Side-chain swaps in a minibinder for an iron-enterobactin transporter protein

The target is the iron-enterobactin transporter ATP-binding protein from Hyphomicrobiales.

Target sequence: MPNSGKSSSLAAENAALGYAKTTIVKGLDLAIGEGRFTALVGPNGSGKSTILRALAGHLKPSRGAVLLDGQSIAALPAKAVGRRIGSLAQTHVTPDGLTVRDLVEQGRYPHRSFFGLWSETDEEACVRALDITGMQPLSGRLLDTLSGGQRQRAWIAMTLAQETGILLLDEPTTYLDLAHQIEVLDLLHRLTVERGTTIVAVLHDLNQAARYADCVTVLKEGAVVASGSARDVVTPKMIRDVFGVDCMVIDDPTNGAPLCVPIPVKP

Starting binder sequence: MKLTEKELFKLFVRIAIQEFELTDFDLAFFLFKKFRKQGGNSIEAMFEFLKKYEDKEKNAQSIEEIKELFK

The two are predicted to dock like this:
Amino acid sequence: MPNSGKSSSLAAENAALGYAKTTIVKGLDLAIGEGRFTALVGPNGSGKSTILRALAGHLKPSRGAVLLDGQSIAALPAKAVGRRIGSLAQTHVTPDGLTVRDLVEQGRYPHRSFFGLWSETDEEACVRALDITGMQPLSGRLLDTLSGGQRQRAWIAMTLAQETGILLLDEPTTYLDLAHQIEVLDLLHRLTVERGTTIVAVLHDLNQAARYADCVTVLKEGAVVASGSARDVVTPKMIRDVFGVDCMVIDDPTNGAPLCVPIPVKP
Amino acid sequence: MKLTEKELFKLFVRIAIQEFELTDFDLAFFLFKKFRKQGGNSIEAMFEFLKKYEDKEKNAQSIEEIKELFK
Repeated sequence: MPNSGKSSSLAAENAALGYAKTTIVKGLDLAIGEGRFTALVGPNGSGKSTILRALAGHLKPSRGAVLLDGQSIAALPAKAVGRRIGSLAQTHVTPDGLTVRDLVEQGRYPHRSFFGLWSETDEEACVRALDITGMQPLSGRLLDTLSGGQRQRAWIAMTLAQETGILLLDEPTTYLDLAHQIEVLDLLHRLTVERGTTIVAVLHDLNQAARYADCVTVLKEGAVVASGSARDVVTPKMIRDVFGVDCMVIDDPTNGAPLCVPIPVKP
Repeated sequence: MKLTEKELFKLFVRIAIQEFELTDFDLAFFLFKKFRKQGGNSIEAMFEFLKKYEDKEKNAQSIEEIKELFK
């Protein structure tokens, strides 16, 4: 029996992932917890983005499979996948002259026939997505005039208008200042808690992963080396073994999550 | 009839998603920019362009391979 798990809507079973002649991940077994925020963390080159692309159906495994609702994602029509999975790349191609509202409306096309009229349901989905992301006041603004944080929230709003149950994000906070990083992570947290959205995000900041994610999955050299709650996973031993950093781990006084405090190397 | 850049974008993305099942929005937006760089400006040109990339997509292992076809 595959390791996809009965309660998981998205999983990888013995998936080999790579490019042409190079294998990055040799045989991934990973089940994504439904309705939970899963953070993928690890050093550069550990396979985080490669795994995320495979889960999205954007990279075909050379062996094994990615399963969506128990079926190989490769066997599903692309529109069916697009109704279940919304994904955001690390960087975005932004066409000139679009408003926030224009971008958000694109998320409805997987739900519409070519000859279908713009429905009340389409309108409601866009308004709801703008409200959830706090972007309604900016709906008429050109994307080119937004801060990086505002633009990232606009892209998240487009994926929410798709009304998928699964959201896959590749480094959604990397190009944002601290305030905007927190705004995006708070939004993702609320999506899981308030709406039951399943979220997988590649994060580089271990403390942000520990604070916001329900599950932290640690990668090194193309393999999952630890997975579980932040309390179980974020330890001085794991951080030393995986990231090569000596640290203390203390309790975050605001929420009790583990907090990595790196120990500087000083003469 | 003269279509604005925004009108061309919306129509291209609609056709890409609804007729060619290109549900990766970053890819669809990327392809729109390439379509416009080649001087594409009509519905007929959109279908012709997207058919060409649909044929190439059949053999691609990843979205990144498809994007590299423009490099």

All structures and binding effects here come from computation, not measurement.

1. Q: Binder Lys10 forms a salt bridge with target Asp102, and binder Phe29 rests against target Val93, Leu103, Gln106, Trp155 and Met158. Is binding predicted to improve with Lys10 to His and Phe29 to Ser? A: No, it worsens, and the binder cannot be placed reliably. Histidine is a poor substitute in a salt bridge and serine cannot cover a greasy patch, so either swap could be responsible.

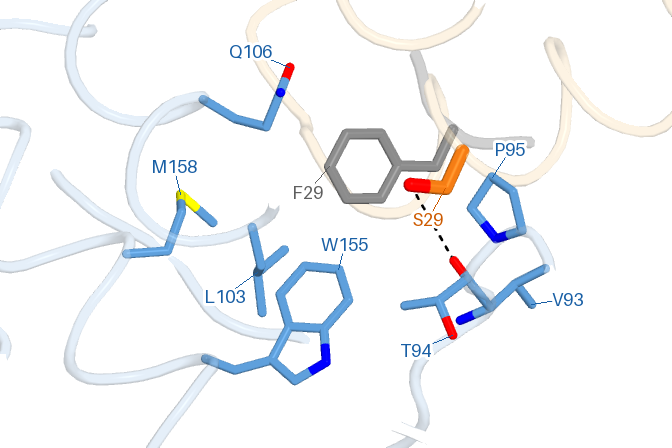
Phe29 to Ser near target Leu103, Trp155 and Met158, with the old side chain gray, the new one orange and target residues blue. The close-ups each come from a single predicted structure, whose polar contacts are dashed; some don't hold up in repeat predictions, and the text doesn't count them.

2. Q: Binder Lys6 also pairs with target Asp102, while binder Asp26 hydrogen-bonds to the backbone of target Ala89. Would Lys6 to Tyr and Asp26 to Phe hurt binding? A: Yes, they are predicted to hurt badly. The candidate has no dependable bound position. Lost charge pairing or a bulky ring at a polar site might explain it.

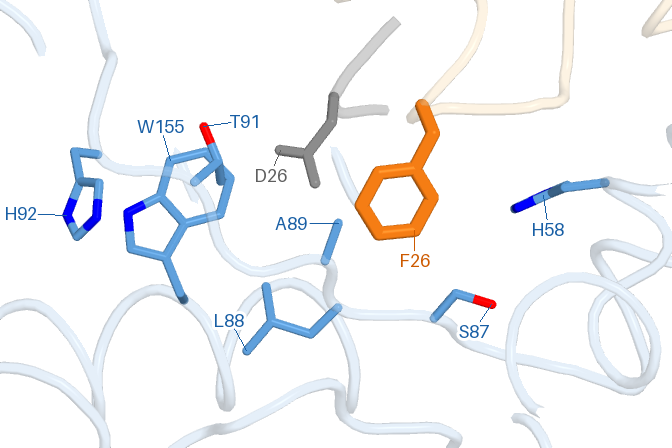
Asp26 to Phe near target Ala89, His92 and Trp155.

3. Q: Binder Phe9 touches target Pro95, Leu98 and Gln106. Binder Arg14 lies against target Tyr109 and Phe114 and hydrogen-bonds to nearby backbone. Which way does predicted affinity move with Phe9 to Leu and Arg14 to Asp? A: Downward. Leu9 misses Gln106, and Asp14 retains only its contact with Phe114. Both smaller side chains probably lack reach, though their effects cannot be separated.

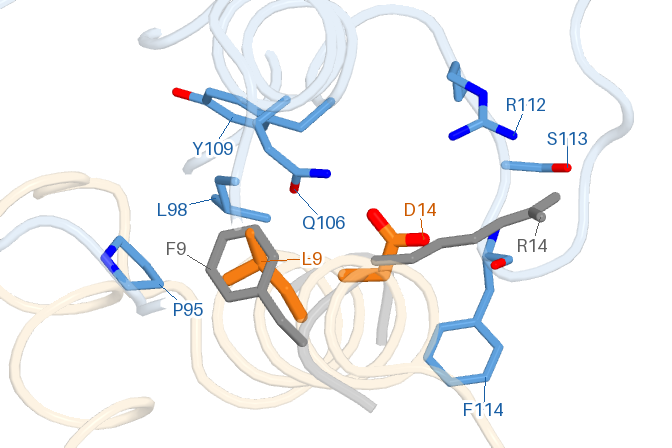
Phe9 to Leu and Arg14 to Asp near target Pro95, Leu98, Tyr109 and Phe114.

4. Q: Binder Lys33 touches target Val93 and bonds to the Thr94 backbone, while binder Ile63 sits against target His58, joined by a backbone hydrogen bond. Do Lys33 to Glu and Ile63 to Thr gain or lose predicted affinity? A: They gain, and this candidate becomes the parent sequence for further swaps. Thr63 keeps both interactions, Glu33 makes no lasting contact, and binder Phe29 now reaches target Thr94. These contacts do not clearly explain the gain.

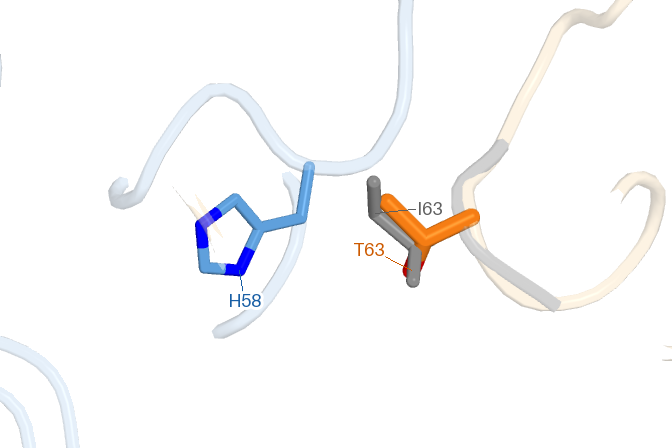
Ile63 to Thr beside target His58.

5. Q: Binder Gln61, in a loop, hydrogen-bonds to target Lys60 backbone to backbone. Is Gln61 to Asn predicted to bind better, worse or the same as the parent sequence? A: About the same. The bond survives, presumably because it does not depend on side-chain length.

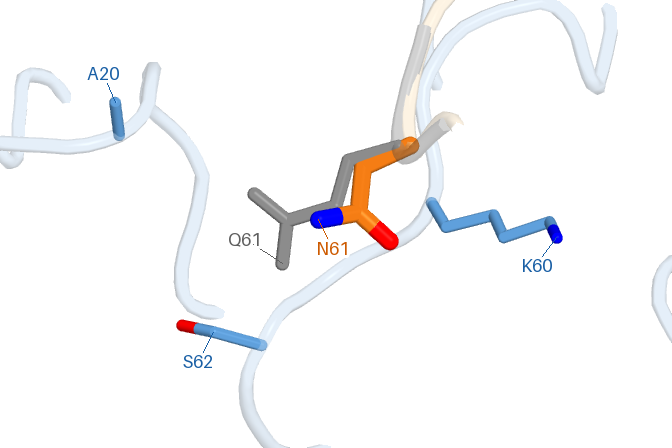
Gln61 to Asn near target Ala20 and Lys60.

6. Q: Binder Phe9 covers target Pro95, Leu98 and Gln106, and binder Phe29 covers target Thr94, Leu103, Trp155 and Met158. Is binding predicted to improve with Phe9 to Leu and Phe29 to Pro? A: No, it is far worse, with no trustworthy arrangement of the complex. Both rings are gone, and proline probably also distorts the binder's second helix.

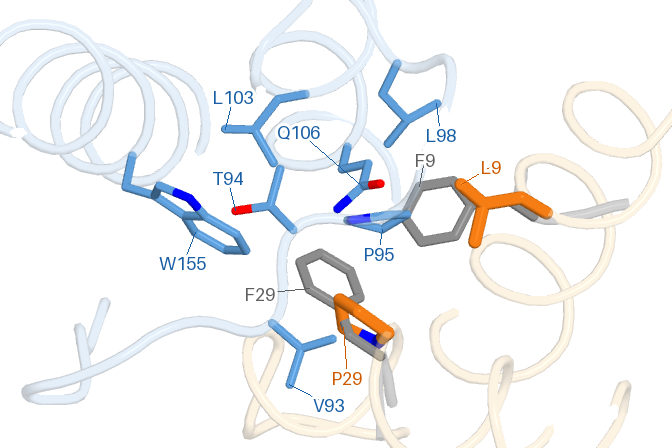
Phe9 to Leu and Phe29 to Pro near target Pro95, Leu98, Leu103 and Trp155.

7. Q: Binder Gln18 leans on target Tyr109 and Arg112 and bonds to their backbones and that of Phe114. Would Gln18 to Asp hurt binding? A: Yes, it is predicted to hurt. Asp18 finds a salt bridge to target Lys79 and stays with Phe114, but leaves Tyr109 and Arg112. Glutamine's longer amide can donate hydrogen bonds to backbone oxygens, which likely matters more than the new charge pair.

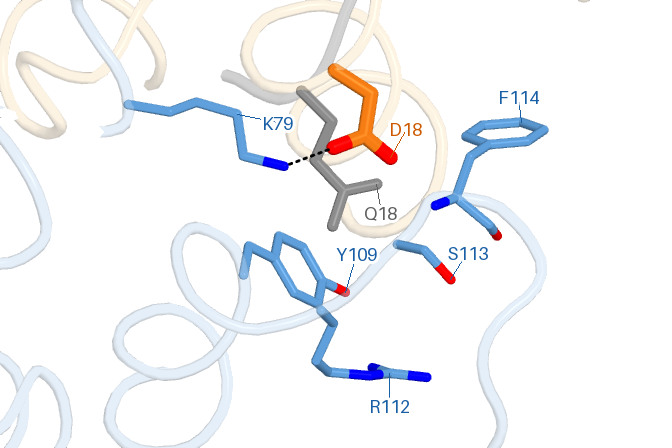
Gln18 to Asp near target Lys79, Tyr109, Arg112 and Phe114.

8. Q: Binder Arg14 touches target Tyr109 and Phe114 and bonds to the backbone of Ser113, Phe114 and Gly116, close to positively charged Arg112. Which way does predicted affinity move with Arg14 to Met? A: It stays about level. Met14 keeps only Tyr109. Relief from charge repulsion may offset the lost bonds.

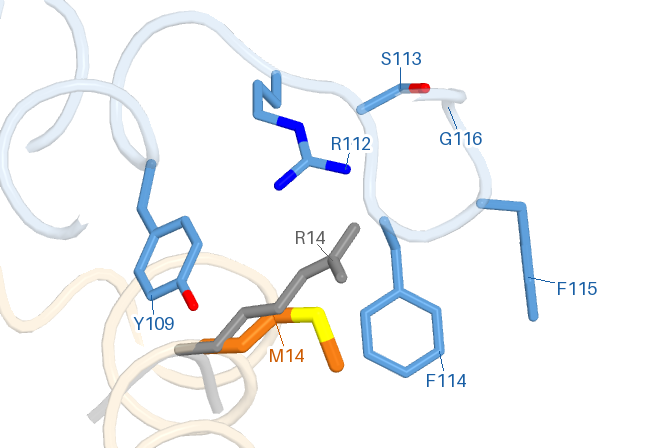
Arg14 to Met near target Tyr109, Arg112 and Phe114.

9. Q: Binder Lys10 pairs with target Asp102, and binder Phe29 occupies the target patch around Leu103, Trp155 and Met158. Do Lys10 to Ala and Phe29 to Leu gain or lose predicted affinity? A: They lose. Ala10 only grazes target Gln106, while Leu29 meets target Pro95 and Trp155 but misses Leu103 and Met158. The missing salt bridge and the thinner packing could both contribute.

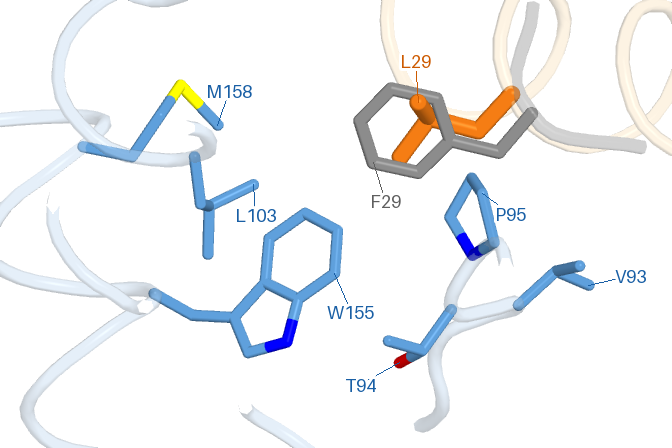
Phe29 to Leu near target Pro95, Leu103, Trp155 and Met158.

10. Q: Binder Gln61 holds target Lys60 through the main chain. Is Gln61 to Ile predicted to bind better, worse or the same? A: Much the same. Ile61 keeps that bond and adds contact with target Tyr19 and Leu59, yet the extra hydrophobic surface apparently contributes little.

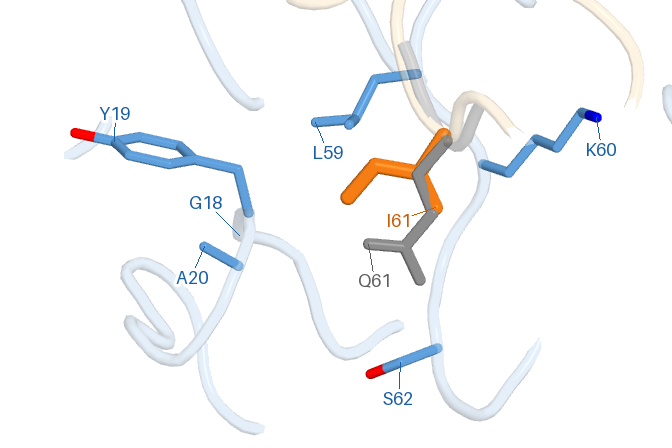
Gln61 to Ile near target Tyr19, Leu59 and Lys60.

11. Q: Binder Asp24, in a loop, rests against target His58, while binder Phe30 has no regular partner. Is binding predicted to improve with Asp24 to Asn and Phe30 to Trp? A: Yes, and this becomes the parent sequence. Asn24 adds a hydrogen bond to His58, and Trp30 brushes target Val93. The neutral amide may suit histidine better, but neither swap is tested alone.

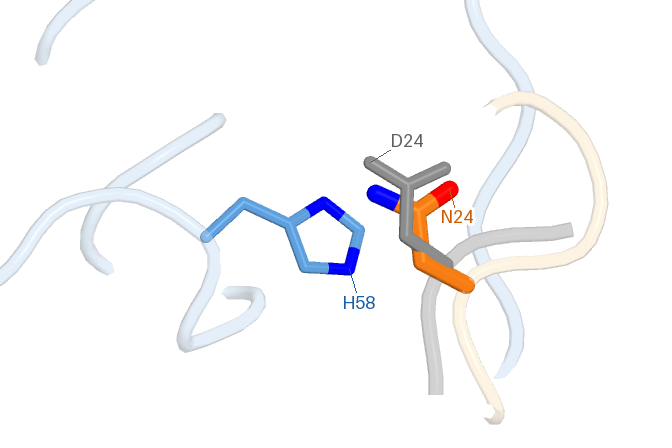
Asp24 to Asn beside target His58.

12. Q: Binder Ile17 nestles against target Tyr109 and Pro110, while binder loop residue Leu22 makes no lasting contact. Would Ile17 to Val and Leu22 to Pro hurt binding? A: Yes, they are predicted to hurt. Pro22 reaches target Ala78, but Val17 loses its partners, and binder Gln18 and Glu19 no longer lie against target Phe114. Proline may reshape the loop and displace the end of the first helix, or valine may be too short.

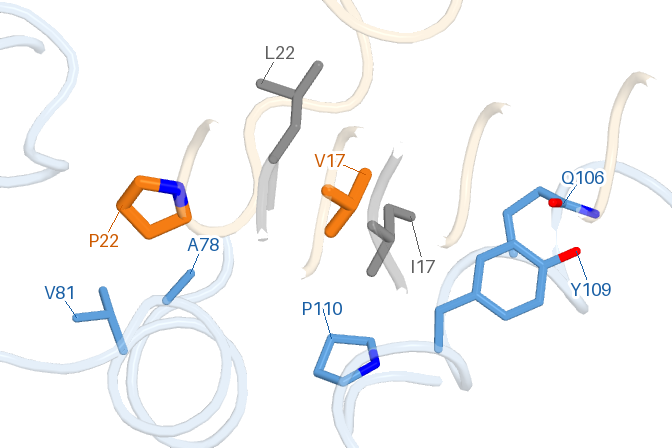
Ile17 to Val and Leu22 to Pro near target Ala78, Tyr109 and Pro110.

13. Q: Binder Asp26 hydrogen-bonds to target His92 and the Ala89 backbone. Which way does predicted affinity move with Asp26 to Asn? A: It hardly moves. Asn26 still touches Ala89 but makes neither bond, suggesting that a compact polar shape is enough here.

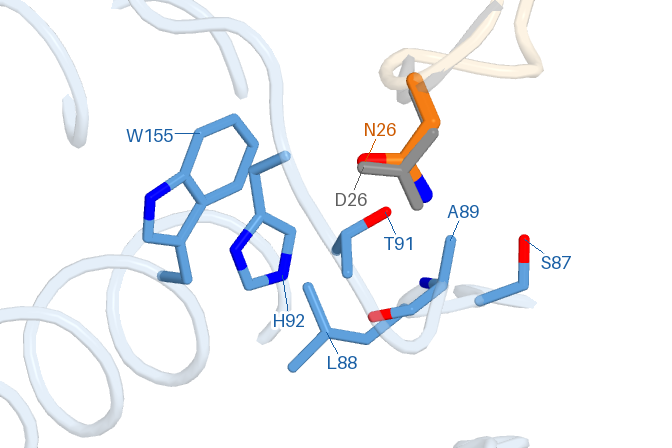
Asp26 to Asn near target Ala89 and His92.

14. Q: Binder Asp26 bonds to target Ala89 and His92, and binder Gln61 now bonds to the target backbone at Gly18 as well as Lys60. Do Asp26 to Asn and Gln61 to Asn together gain or lose predicted affinity? A: Neither, as it is roughly conserved. Only the Ala89 packing and the main-chain link to Lys60 remain, so the other bonds seem dispensable.

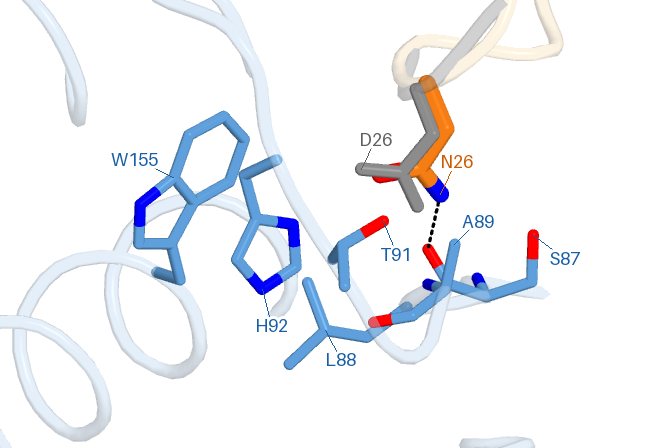
Asp26 to Asn near target Ala89, Thr91 and His92.

15. Q: Binder Phe25 lies against target Gln106, Gly107, Pro110, Met158 and Gln162, and binder Gln61 bonds to target Gly18 and Lys60. With Phe25 to Leu and Gln61 to Asn, is predicted binding better, worse or the same? A: About the same. Asn61 keeps the main-chain link, while Leu25 retains only Met158. The contacts do not explain why so much lost packing costs so little.

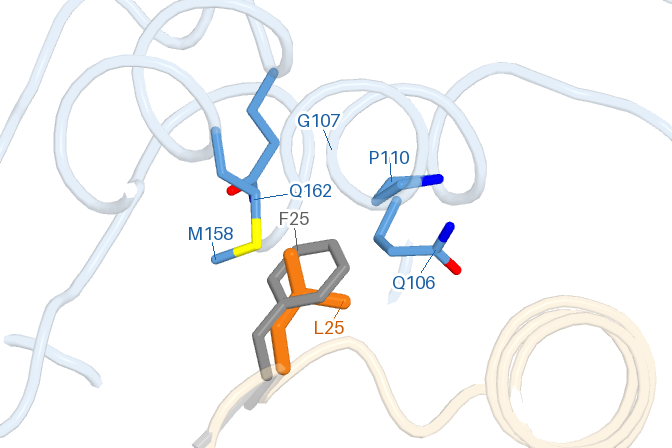
Phe25 to Leu near target Gln106, Pro110, Met158 and Gln162.

16. Q: Binder Ile17 touches target Tyr109 and Pro110. Is binding predicted to improve with Ile17 to Val alone? A: Yes, and this becomes the parent sequence. Val17 keeps both contacts, perhaps fitting more comfortably with a methyl group removed. This points to Pro22, alone or combined with valine, as the problem in candidate 12.

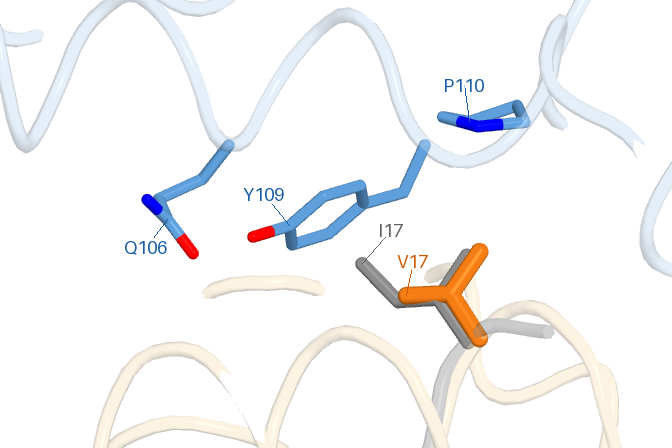
Ile17 to Val near target Tyr109 and Pro110.

17. Q: Binder Leu22 has no regular partner, and binder Glu57 only skims target Lys60. Would Leu22 to Pro and Glu57 to Lys hurt binding? A: Yes, they are predicted to hurt. Pro22 meets target Ala78 and Lys79, but binder Glu21 loses its hold on both, and Lys57 finds no partner. Loop distortion is again plausible, though the charge reversal near Lys60 could contribute.

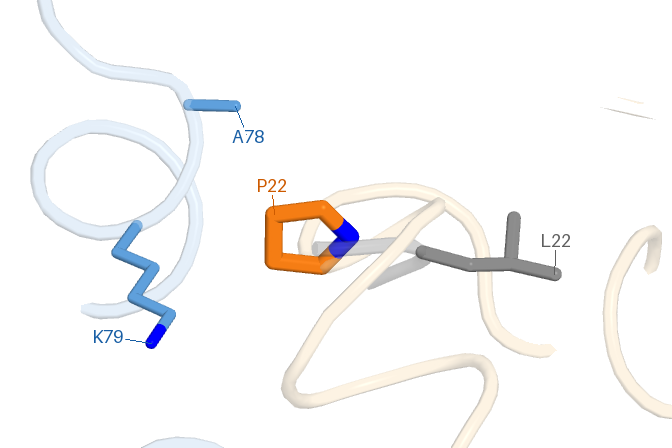
Leu22 to Pro near target Ala78 and Lys79.

The best design is candidate 16, predicted to bind far better than the start. It carries Ile17 to Val, Asp24 to Asn, Phe30 to Trp, Lys33 to Glu and Ile63 to Thr.

Final binder sequence: MKLTEKELFKLFVRIAVQEFELTNFDLAFWLFEKFRKQGGNSIEAMFEFLKKYEDKEKNAQSTEEIKELFK

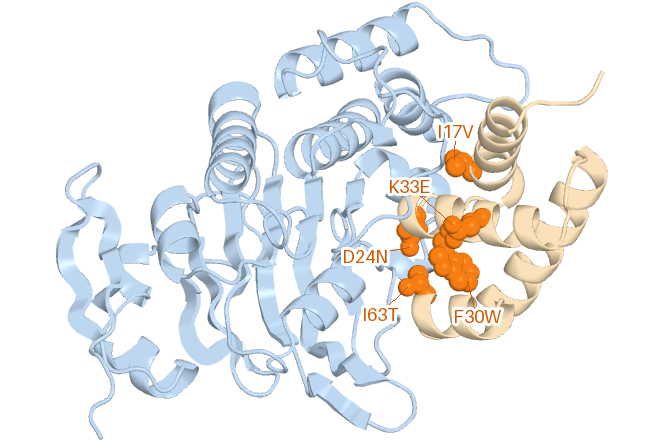
The whole final complex, with the target pale blue, the binder pale orange and side chains that differ from the start as orange spheres.

The predictions favor a hydrophobic center, with binder Phe9 on target Pro95 and Leu98, and binder Phe29 on target Leu103, Trp155 and Met158. Beside it, they favor binder Lys6 and Lys10 facing target Asp102. Every candidate altering these positions fares worse, though always with paired swaps. Near target Tyr109, the binder does best with a small branched valine at 17 and glutamine at 18. Around target His58, the preferred designs have neutral polar Asn24 and Thr63, which arrive together with Trp30 and Glu33, respectively.

Binder position 14 accepts arginine or methionine, 25 phenylalanine or leucine, 26 aspartate or asparagine, and 61 every side chain tried. The predictions argue against aspartate at 18 and, less directly, against proline at 22, smaller residues at 9 or 29, aspartate at 14, a bulky ring at 26 and removing the lysines that face target Asp102.